Minibinder substitutions against an Aliiruegeria monooxygenase

The target was an antibiotic biosynthesis monooxygenase from Aliiruegeria, or possibly one domain of it. Its site combined a helical stretch (T15, E16, L18, G19, Y20, R22, R23, R26), strand residues K12 and Q45, and a loop from D46 to T51.

Target sequence: MKPPVYSLVDFKVRTEKLGYARRRMRKAEQFARSKPGVLQFHFLQDHADPTVFTGYGIFASNDDLDSYRSSMQEMSENDSEFNDMLDPKLPMSVRVLDRI

Starting binder: SGNMSPAKQKEYVEDNLAYVEDAIAMFASIMKDKEAAGLEDSPPYKFAKKMYEAHVKVKKQLAAAKTDKERVKLLLAAFKEFDKILADYKKAVQ

Backbone model:
């Protein structure tokens, strides 16, 4: 049995989009939790800087992670409102992590 | 922006009032923790206090406003203020 795979996604939201971002990411969180092989998923907001968000996910396998990321990319690729909320001062970054 | 439909203005106001109310509670909690620790002179406390006061101010302005068009303008001005407070804090802790 393979150990689960962890993912961290960091991004920054334009300040004037914070209300939309919180609503949008709650929906994205619900979508993520509905996908096969997603063991846990949370969108989190930085404790002090409300413009910084982190997606924290735990997946049953790399295939499940890859399937999830493809689905999210398809959902967001042509979503102009989602793309407009992102602040390029902190480019979106993705880390795939293994448990030690 | 200034080209929002009335429906989009309403949605923008609702989304951001919810954020503002949550932020007031969050920054108040940070201030309370720092006060208990005797850290009222620290940059994190001063930042949290400025953010708290700015969010309380816009909440009061939103309550007094009569139209969603006016509320959108108030929110946009507040977000510029939040950006400045955040930028000042990041300089202080570098």
């Amino acid at each position: 049995m393979k150990p689960p795979v962890y993912s961290l996604v960091d991004f920054k939201v334009r300040t004037e989009k914070l209300g939309y971002a919180r609503r949008r990411m709650r929906k994205a969180e619900q979508f993520a939790r509905s996908k096969p092989g997603v063991l846990q998923f949370h969108f989190l907001q930085d404790h002090a800087d409300p413009t910084v968000f982190t997606g924290y996910g735990i997946f049953a396998s790399n295939d499940d992670l890859d399937s999830y990321r493809s689905s999210m990319q398809e959902m967001s690729e042509n979503d102009s409102e989602f793309n407009d909320m992102l602040d390029p001062k902190l480019p979106m970054s993705v880390r795939v992590l293994d448990r030690i | 922006s200034g080209n929002m439909s009335p429906a989009k203005q309403k949605e923008y106001v609702e989304d951001n009032l919810a954020y503002v109310e949550d932020a007031i509670a969050m920054f108040a909690s940070i201030m309370k923790d720092k006060e208990a620790a005797g850290l009222e002179d620290s940059p994190p406390y001063k930042f949290a206090k400025k953010m708290y006061e700015a969010h309380v101010k816009v909440k009061k302005q939103l309550a007094a406003a009569k139209t969603d068009k006016e509320r959108v303008k108030l929110l946009l001005a507040a977000f510029k203020e939040f950006d400045k407070i955040l930028a000042d804090y990041k300089k202080a802790v570098q």

All structures and outcomes here were computed from a structural model, so they are plausible but untested predictions. The 94-residue binder laid its first helix along the target's helical stretch, while its second and third helices reached the loop and the third also covered target T15. Each mutant was built on and compared with the template, meaning the best design so far. Substitutions always refer to the binder.

The first mutant combined D33→S in helix 1, L39→E and E40→T in a loop, and A78→F in helix 3, all at positions without steady target contact. Computed binding went up, and it became the template. The new residues also stayed clear of the target, but binder F79 and F82 now packed against target L18, and binder K8 paired with target E81. Any benefit was presumably indirect.

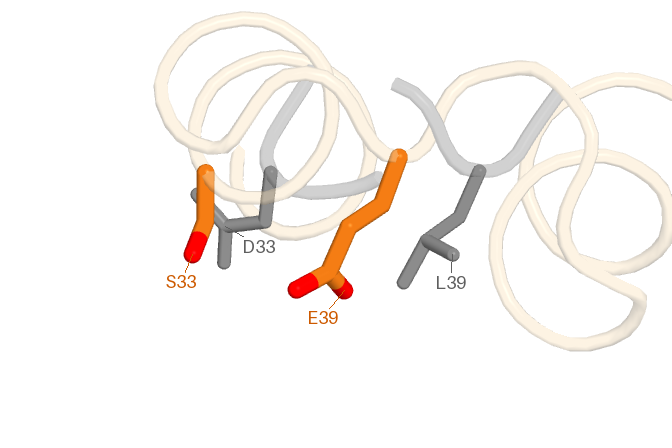
D33→S and L39→E, with no target residue near enough to draw; close-ups show old side chains in gray, new ones in orange and target residues in blue. The close-ups each come from a single predicted structure, whose polar contacts are dashed; the text follows the consensus of the predictions, so the two can differ.

Next came K8→I, E11→D, F79→L and F82→M. K8 and E11 had formed salt bridges with target E81 and R23, while the phenylalanines covered target T15, E16, L18, P50 and T51. The mutant scored far below the template, and the model could not place it with confidence. Shrinking both aromatic side chains may have undone a nonpolar patch.

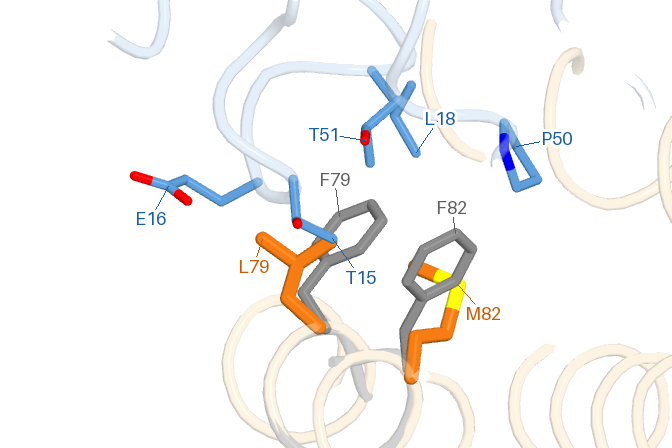
F82→M and F79→L, overlaid on the template's pose near target T15, L18 and P50.

F79→L and F82→M were also tried with E11→K and K90→E, which reversed the charges paired with target R23 and D49. Computed binding fell steeply, again without a reliable pose. Likely charge repulsion could not be separated from the loss of the rings.

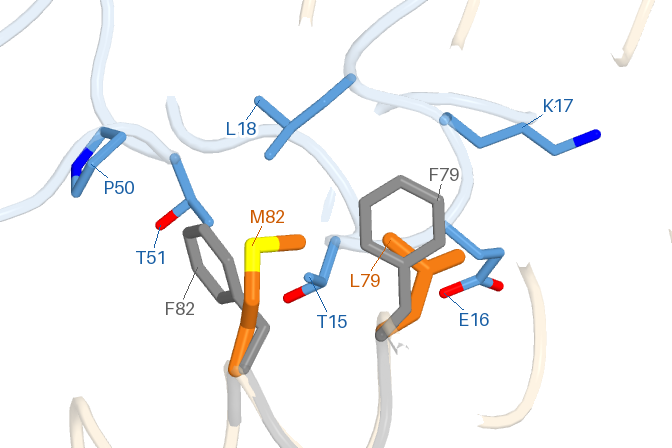
F82→M and F79→L, superposed on the template's pose beside target T15, E16 and L18.

D22→K, F82→M and L86→Y altered the partner of target R22 and R26, the ring over target L18 and P50, and a contact with target D49. This mutant was inferior by the score. Binder Y86 hydrogen-bonded to target D49, but K22 lost the salt bridges and M82 touched only target T15. Since a pose survived, M82 alone probably did not explain the earlier collapses.

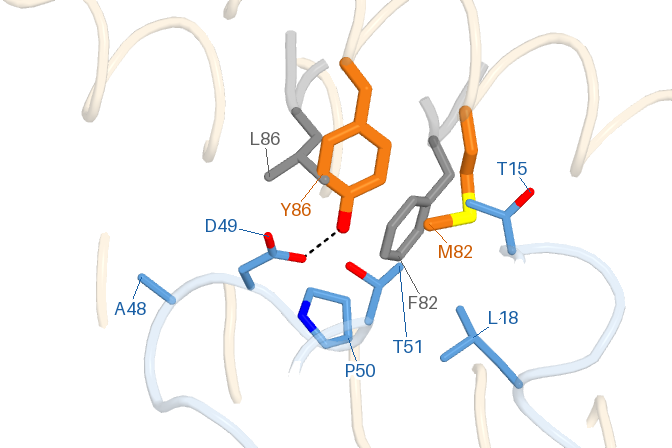
F82→M and L86→Y with target T15, L18, D49 and T51.

K8→R, N16→S and M26→F all lay in helix 1. K8 had paired with target E81, N16 had hydrogen-bonded to the backbone of target G19, and M26 had no steady partner. Computed binding rose, and all three were carried forward. R8 kept the salt bridge, S16 only grazed target G19, and F26 packed against target Q45 and H47. Binder A18 also engaged target R22, and F27 reached target P50. The added packing at the loop was a plausible, though not isolated, cause.

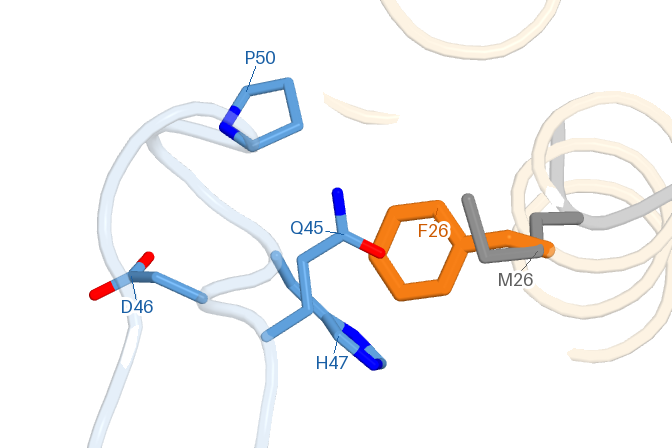
M26→F beside target Q45, H47 and P50.

R8→K and S16→N restored the earlier residues facing target E81 and G19, while F26→Y added a hydroxyl to the ring on target Q45 and H47. The result scored below the template. Y26 hydrogen-bonded to target H47 but left Q45, and binder A18 lost target R22. The new polar contacts apparently did not repay the lost packing.

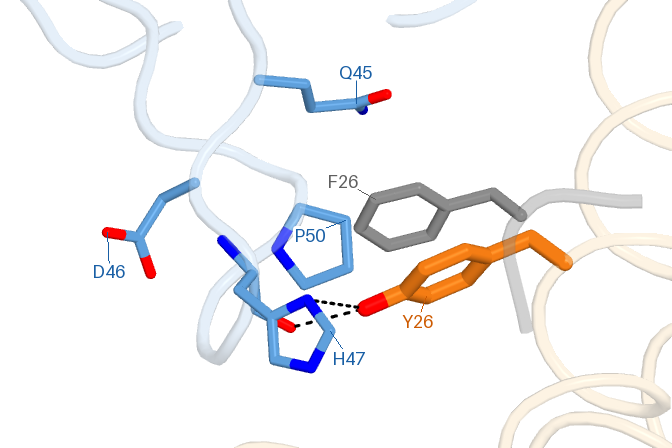
F26→Y next to target Q45 and H47.

Y12→K, D22→S and I30→F replaced a hydrogen-bond partner of the target E16 backbone, the acid between target R22 and R26, and a contact with target H47. By the score the mutant was far inferior, and its placement was uncertain. Losing polar anchors along helix 1 could account for this.

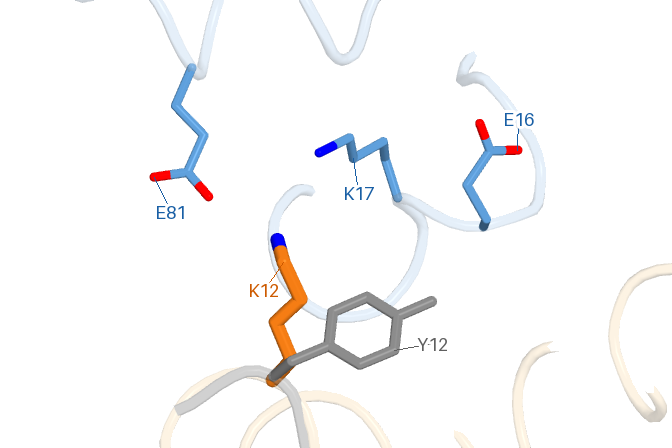
Y12→K, laid onto the template's pose near target E16, K17 and E81.

Another mutant carried F27→P, F79→L and D83→E. F27 had rested on target P50, F79 on target T15 and E16, and D83 had hydrogen-bonded to target T15. Computed binding dropped sharply, and no dependable pose emerged. Proline tends to disrupt a helix, but F79→L had also accompanied earlier collapses.

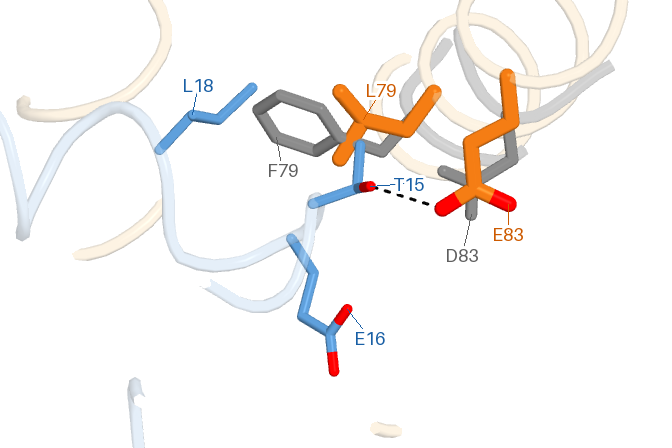
F79→L and D83→E near target T15, E16 and L18.

D22→E lengthened the acid facing target R22 and R26, while F79→Y and D83→M changed neighbors of target T15. This combination scored well below the template and had no trustworthy position on the target. Methionine could not replace the carboxylate's hydrogen bond, and the tyrosine hydroxyl may have fitted poorly.

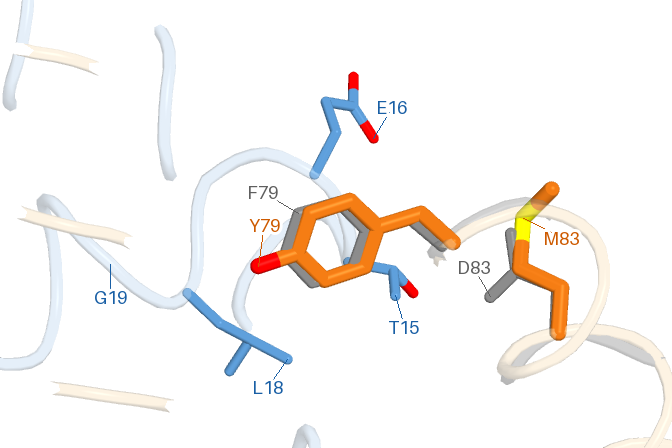
F79→Y and D83→M, overlaid on the template's pose by target T15, E16 and L18.

Y19→L, F26→T and D83→T shrank the rings on target L18 and on target Q45 and H47, and removed the acid at target T15. Computed binding went far down, leaving the pose unresolved. The new residues probably filled too little of the interface.

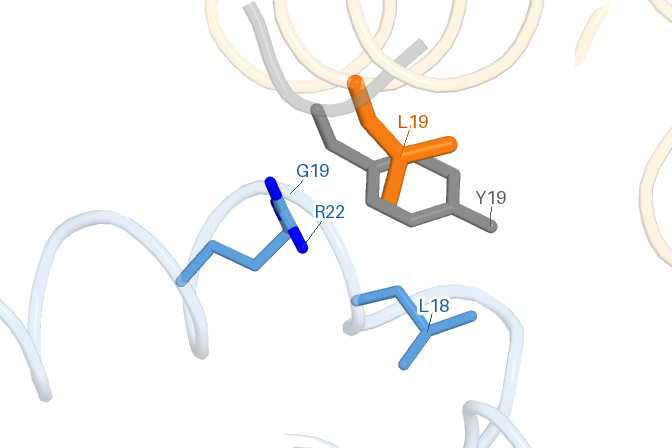
Y19→L with target L18, G19 and R22.

A18→G, D22→E, D83→A and K90→R were made together. A18 had touched target R22, D22 target R22 and R26, D83 target T15, and K90 target D49. The mutant was much inferior by the score. E22 and R90 kept their salt bridges, but G18 and A83 hardly reached their partners, and binder F26 left the loop. Preserving charge was apparently not enough once close contacts were lost.

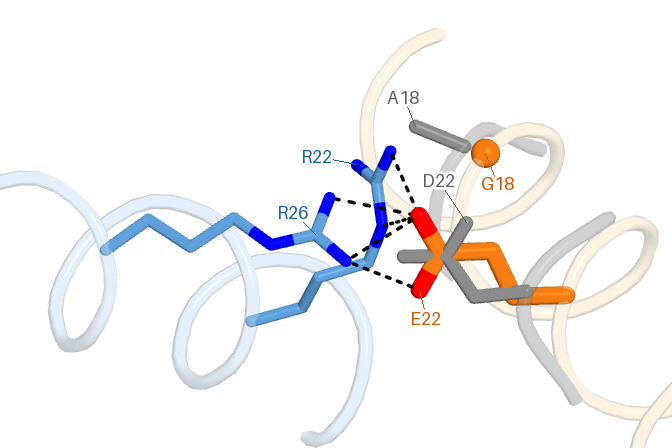
D22→E and A18→G facing target R22 and R26.

D22→Q, F26→Q and F47→I changed the partner of the target's R22 and R26 and the rings on target H47 and, from helix 2, P50. Computed binding decreased greatly. Q22 hydrogen-bonded to target R22 without a salt bridge, Q26 only brushed target H47, and I47 had no steady contact. Both charge pairing and loop packing appeared to suffer.

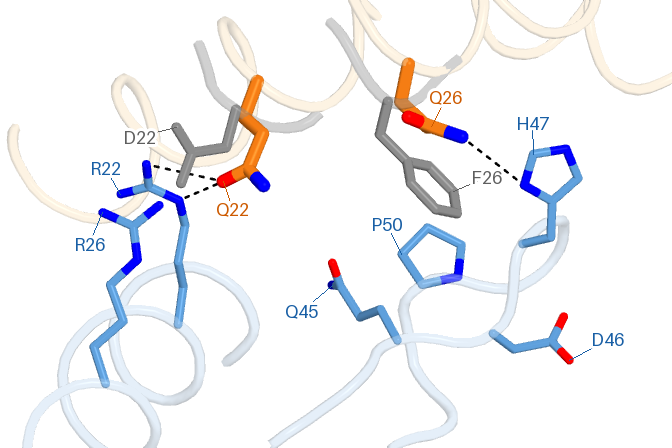
D22→Q and F26→Q with target R22, R26, Q45 and H47.

Y12→L replaced the residue bonded to the target E16 backbone, while F26→W and I30→V resized the side chains on target H47. The mutant fell far below the template in score. L12 and V30 made only marginal contact, and W26 kept target H47 but lost Q45. A larger ring did not seem to compensate for smaller neighbors.

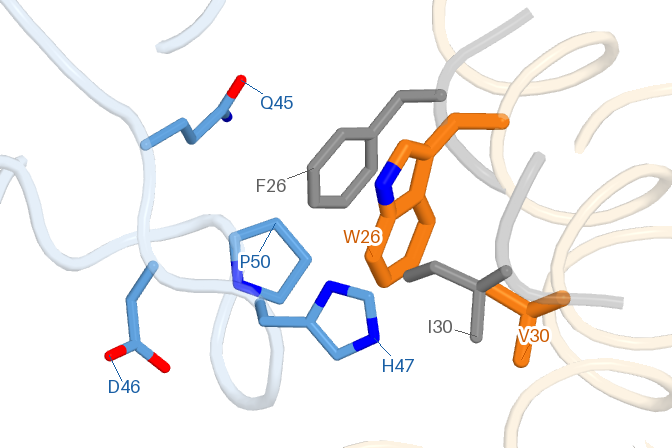
F26→W and I30→V around target Q45 and H47.

Y12→N, F26→N and D83→Y then varied the contacts with target E16, Q45 and H47, and T15. The score placed this mutant as far inferior. N12 lost steady contact, N26 hydrogen-bonded to the target H47 backbone, and Y83 bonded to target K89 instead of T15. New hydrogen bonds were seemingly a poor exchange for the original fit.

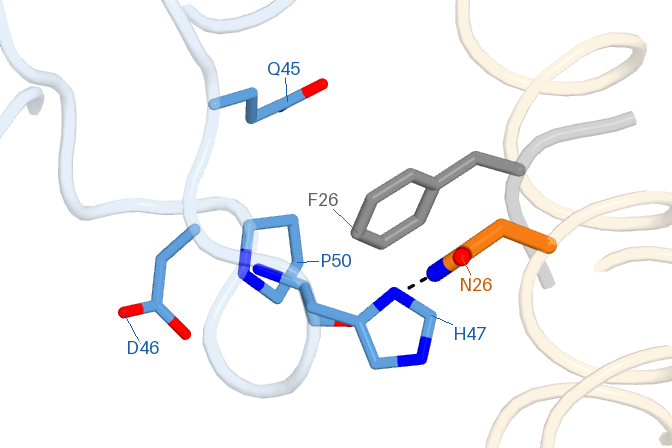
F26→N beside target Q45, D46 and H47.

F47→L, F82→G and Y89→R removed aromatic rings from target P50, from the target surface spanning T15, L18, P50 and T51, and from target A48. Computed binding plunged, and the model found no convincing arrangement. Glycine probably left a cavity and may also have weakened helix 3.

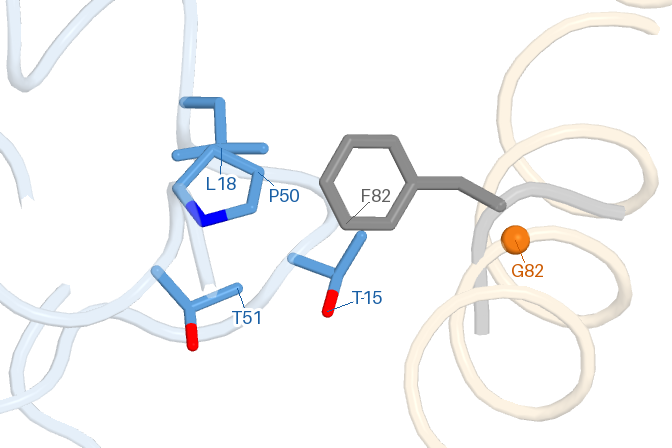
F82→G among target T15, L18, P50 and T51.

R8→Q, D15→S and D22→E addressed charged residues of helix 1. R8 had paired with target E81, D15 with target R23 while packing on G19 and Y20, and D22 with target R22 and R26. The mutant scored far lower than the template. E22 kept its salt bridges, but Q8 lost contact, S15 touched only target G19, and binder E11 also released target R23. Leaving that arginine without these partners was a likely cost.

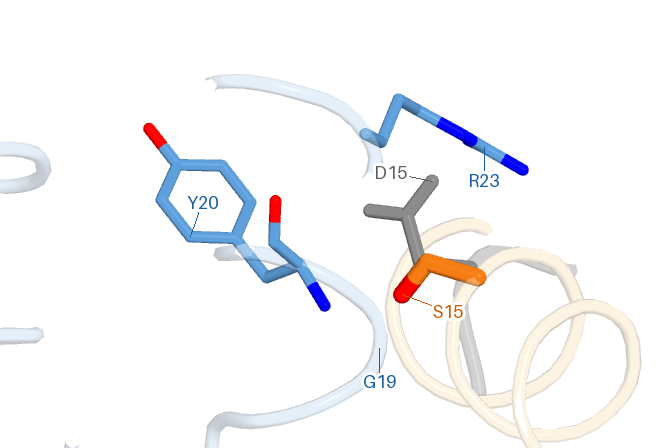
D15→S near target G19, Y20 and R23.

S16→N was revisited with L75→I and Y89→H in helix 3. S16 had grazed target G19, L75 had no steady contact, and Y89 had rested on target A48. The mutant was superior by the score and became the template. N16 recovered the hydrogen bond to the target G19 backbone and binder F79 regained target L18, while I75 stayed clear and H89 scarcely met target A48. The recovered contacts may have helped, which suggested that N16 was not the problem in the Y26 mutant.

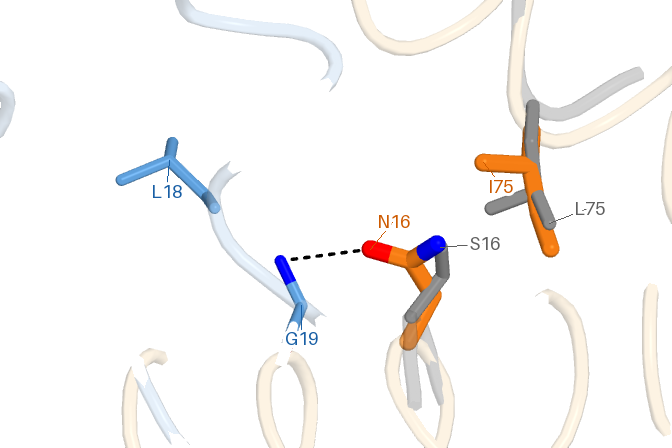
S16→N and L75→I, shown with target L18 and G19.

F26→M and D83→V changed the contacts with target Q45 and H47 and with target T15, alongside A36→K and P43→L at positions that did not touch the target. Computed binding went down. M26 kept target Q45 but lost H47, and V83 packed on target T15 without a hydrogen bond. Either loss could have contributed.

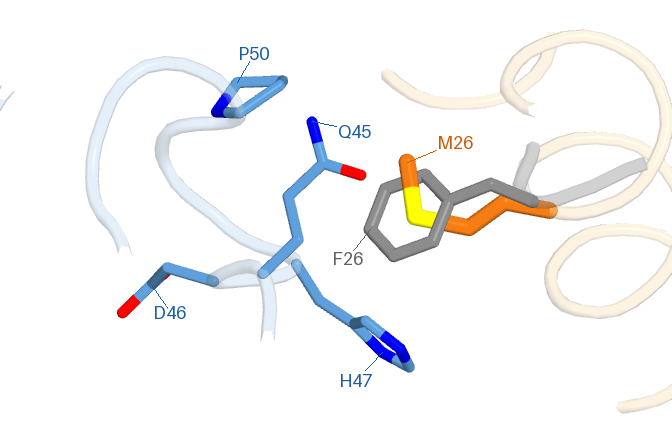
F26→M beside target Q45 and H47.

A18→L, F27→L and F82→K replaced residues lying against target R22, against target P50, and across target T15, L18, P50 and T51. This mutant scored far beneath the template and could not be docked with any certainty. Putting a charge on a largely nonpolar patch was probably costly, and leucine may have crowded target R22.

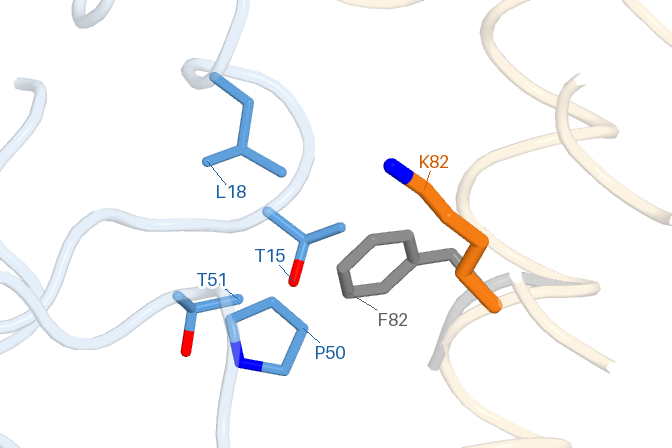
F82→K, laid onto the template's pose near target T15, L18, P50 and T51.

The best design overall was the mutant that added S16→N, L75→I and Y89→H. It scored far above the start, with a confidently predicted interface. Its net substitutions were K8→R, M26→F, D33→S, L39→E, E40→T, L75→I, A78→F and Y89→H.

Final binder: SGNMSPARQKEYVEDNLAYVEDAIAFFASIMKSKEAAGETDSPPYKFAKKMYEAHVKVKKQLAAAKTDKERVKLILAFFKEFDKILADHKKAVQ

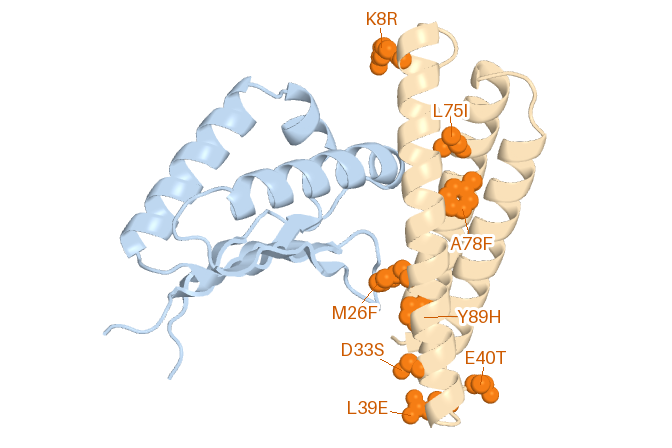
The final complex, with the target pale blue, the binder pale orange and side chains that differ from the start as orange spheres.

Because substitutions always came in groups, preferences at single positions remained inferences. The predictions favored acids on helix 1, with E11 and D15 facing target R23 and D22 facing target R22 and R26. They also favored binder Y12 and N16 for hydrogen bonds to the backbone of target E16 and G19, a small A18 against target R22, D83 at target T15, and K90 opposite target D49.

For packing, the predictions favored binder F79 and F82 over target T15 and L18, Y19 on target L18, F26 on target Q45 and H47, I30 on target H47, and F27 and F47 on target P50. They argued against shrinking these side chains or making them polar, against a larger ring at binder position 26, and against neutralizing or reversing the paired charges. Even mutants with the conservative D22→E or D83→E scored lower, so the safer predicted choice was to preserve length as well as charge.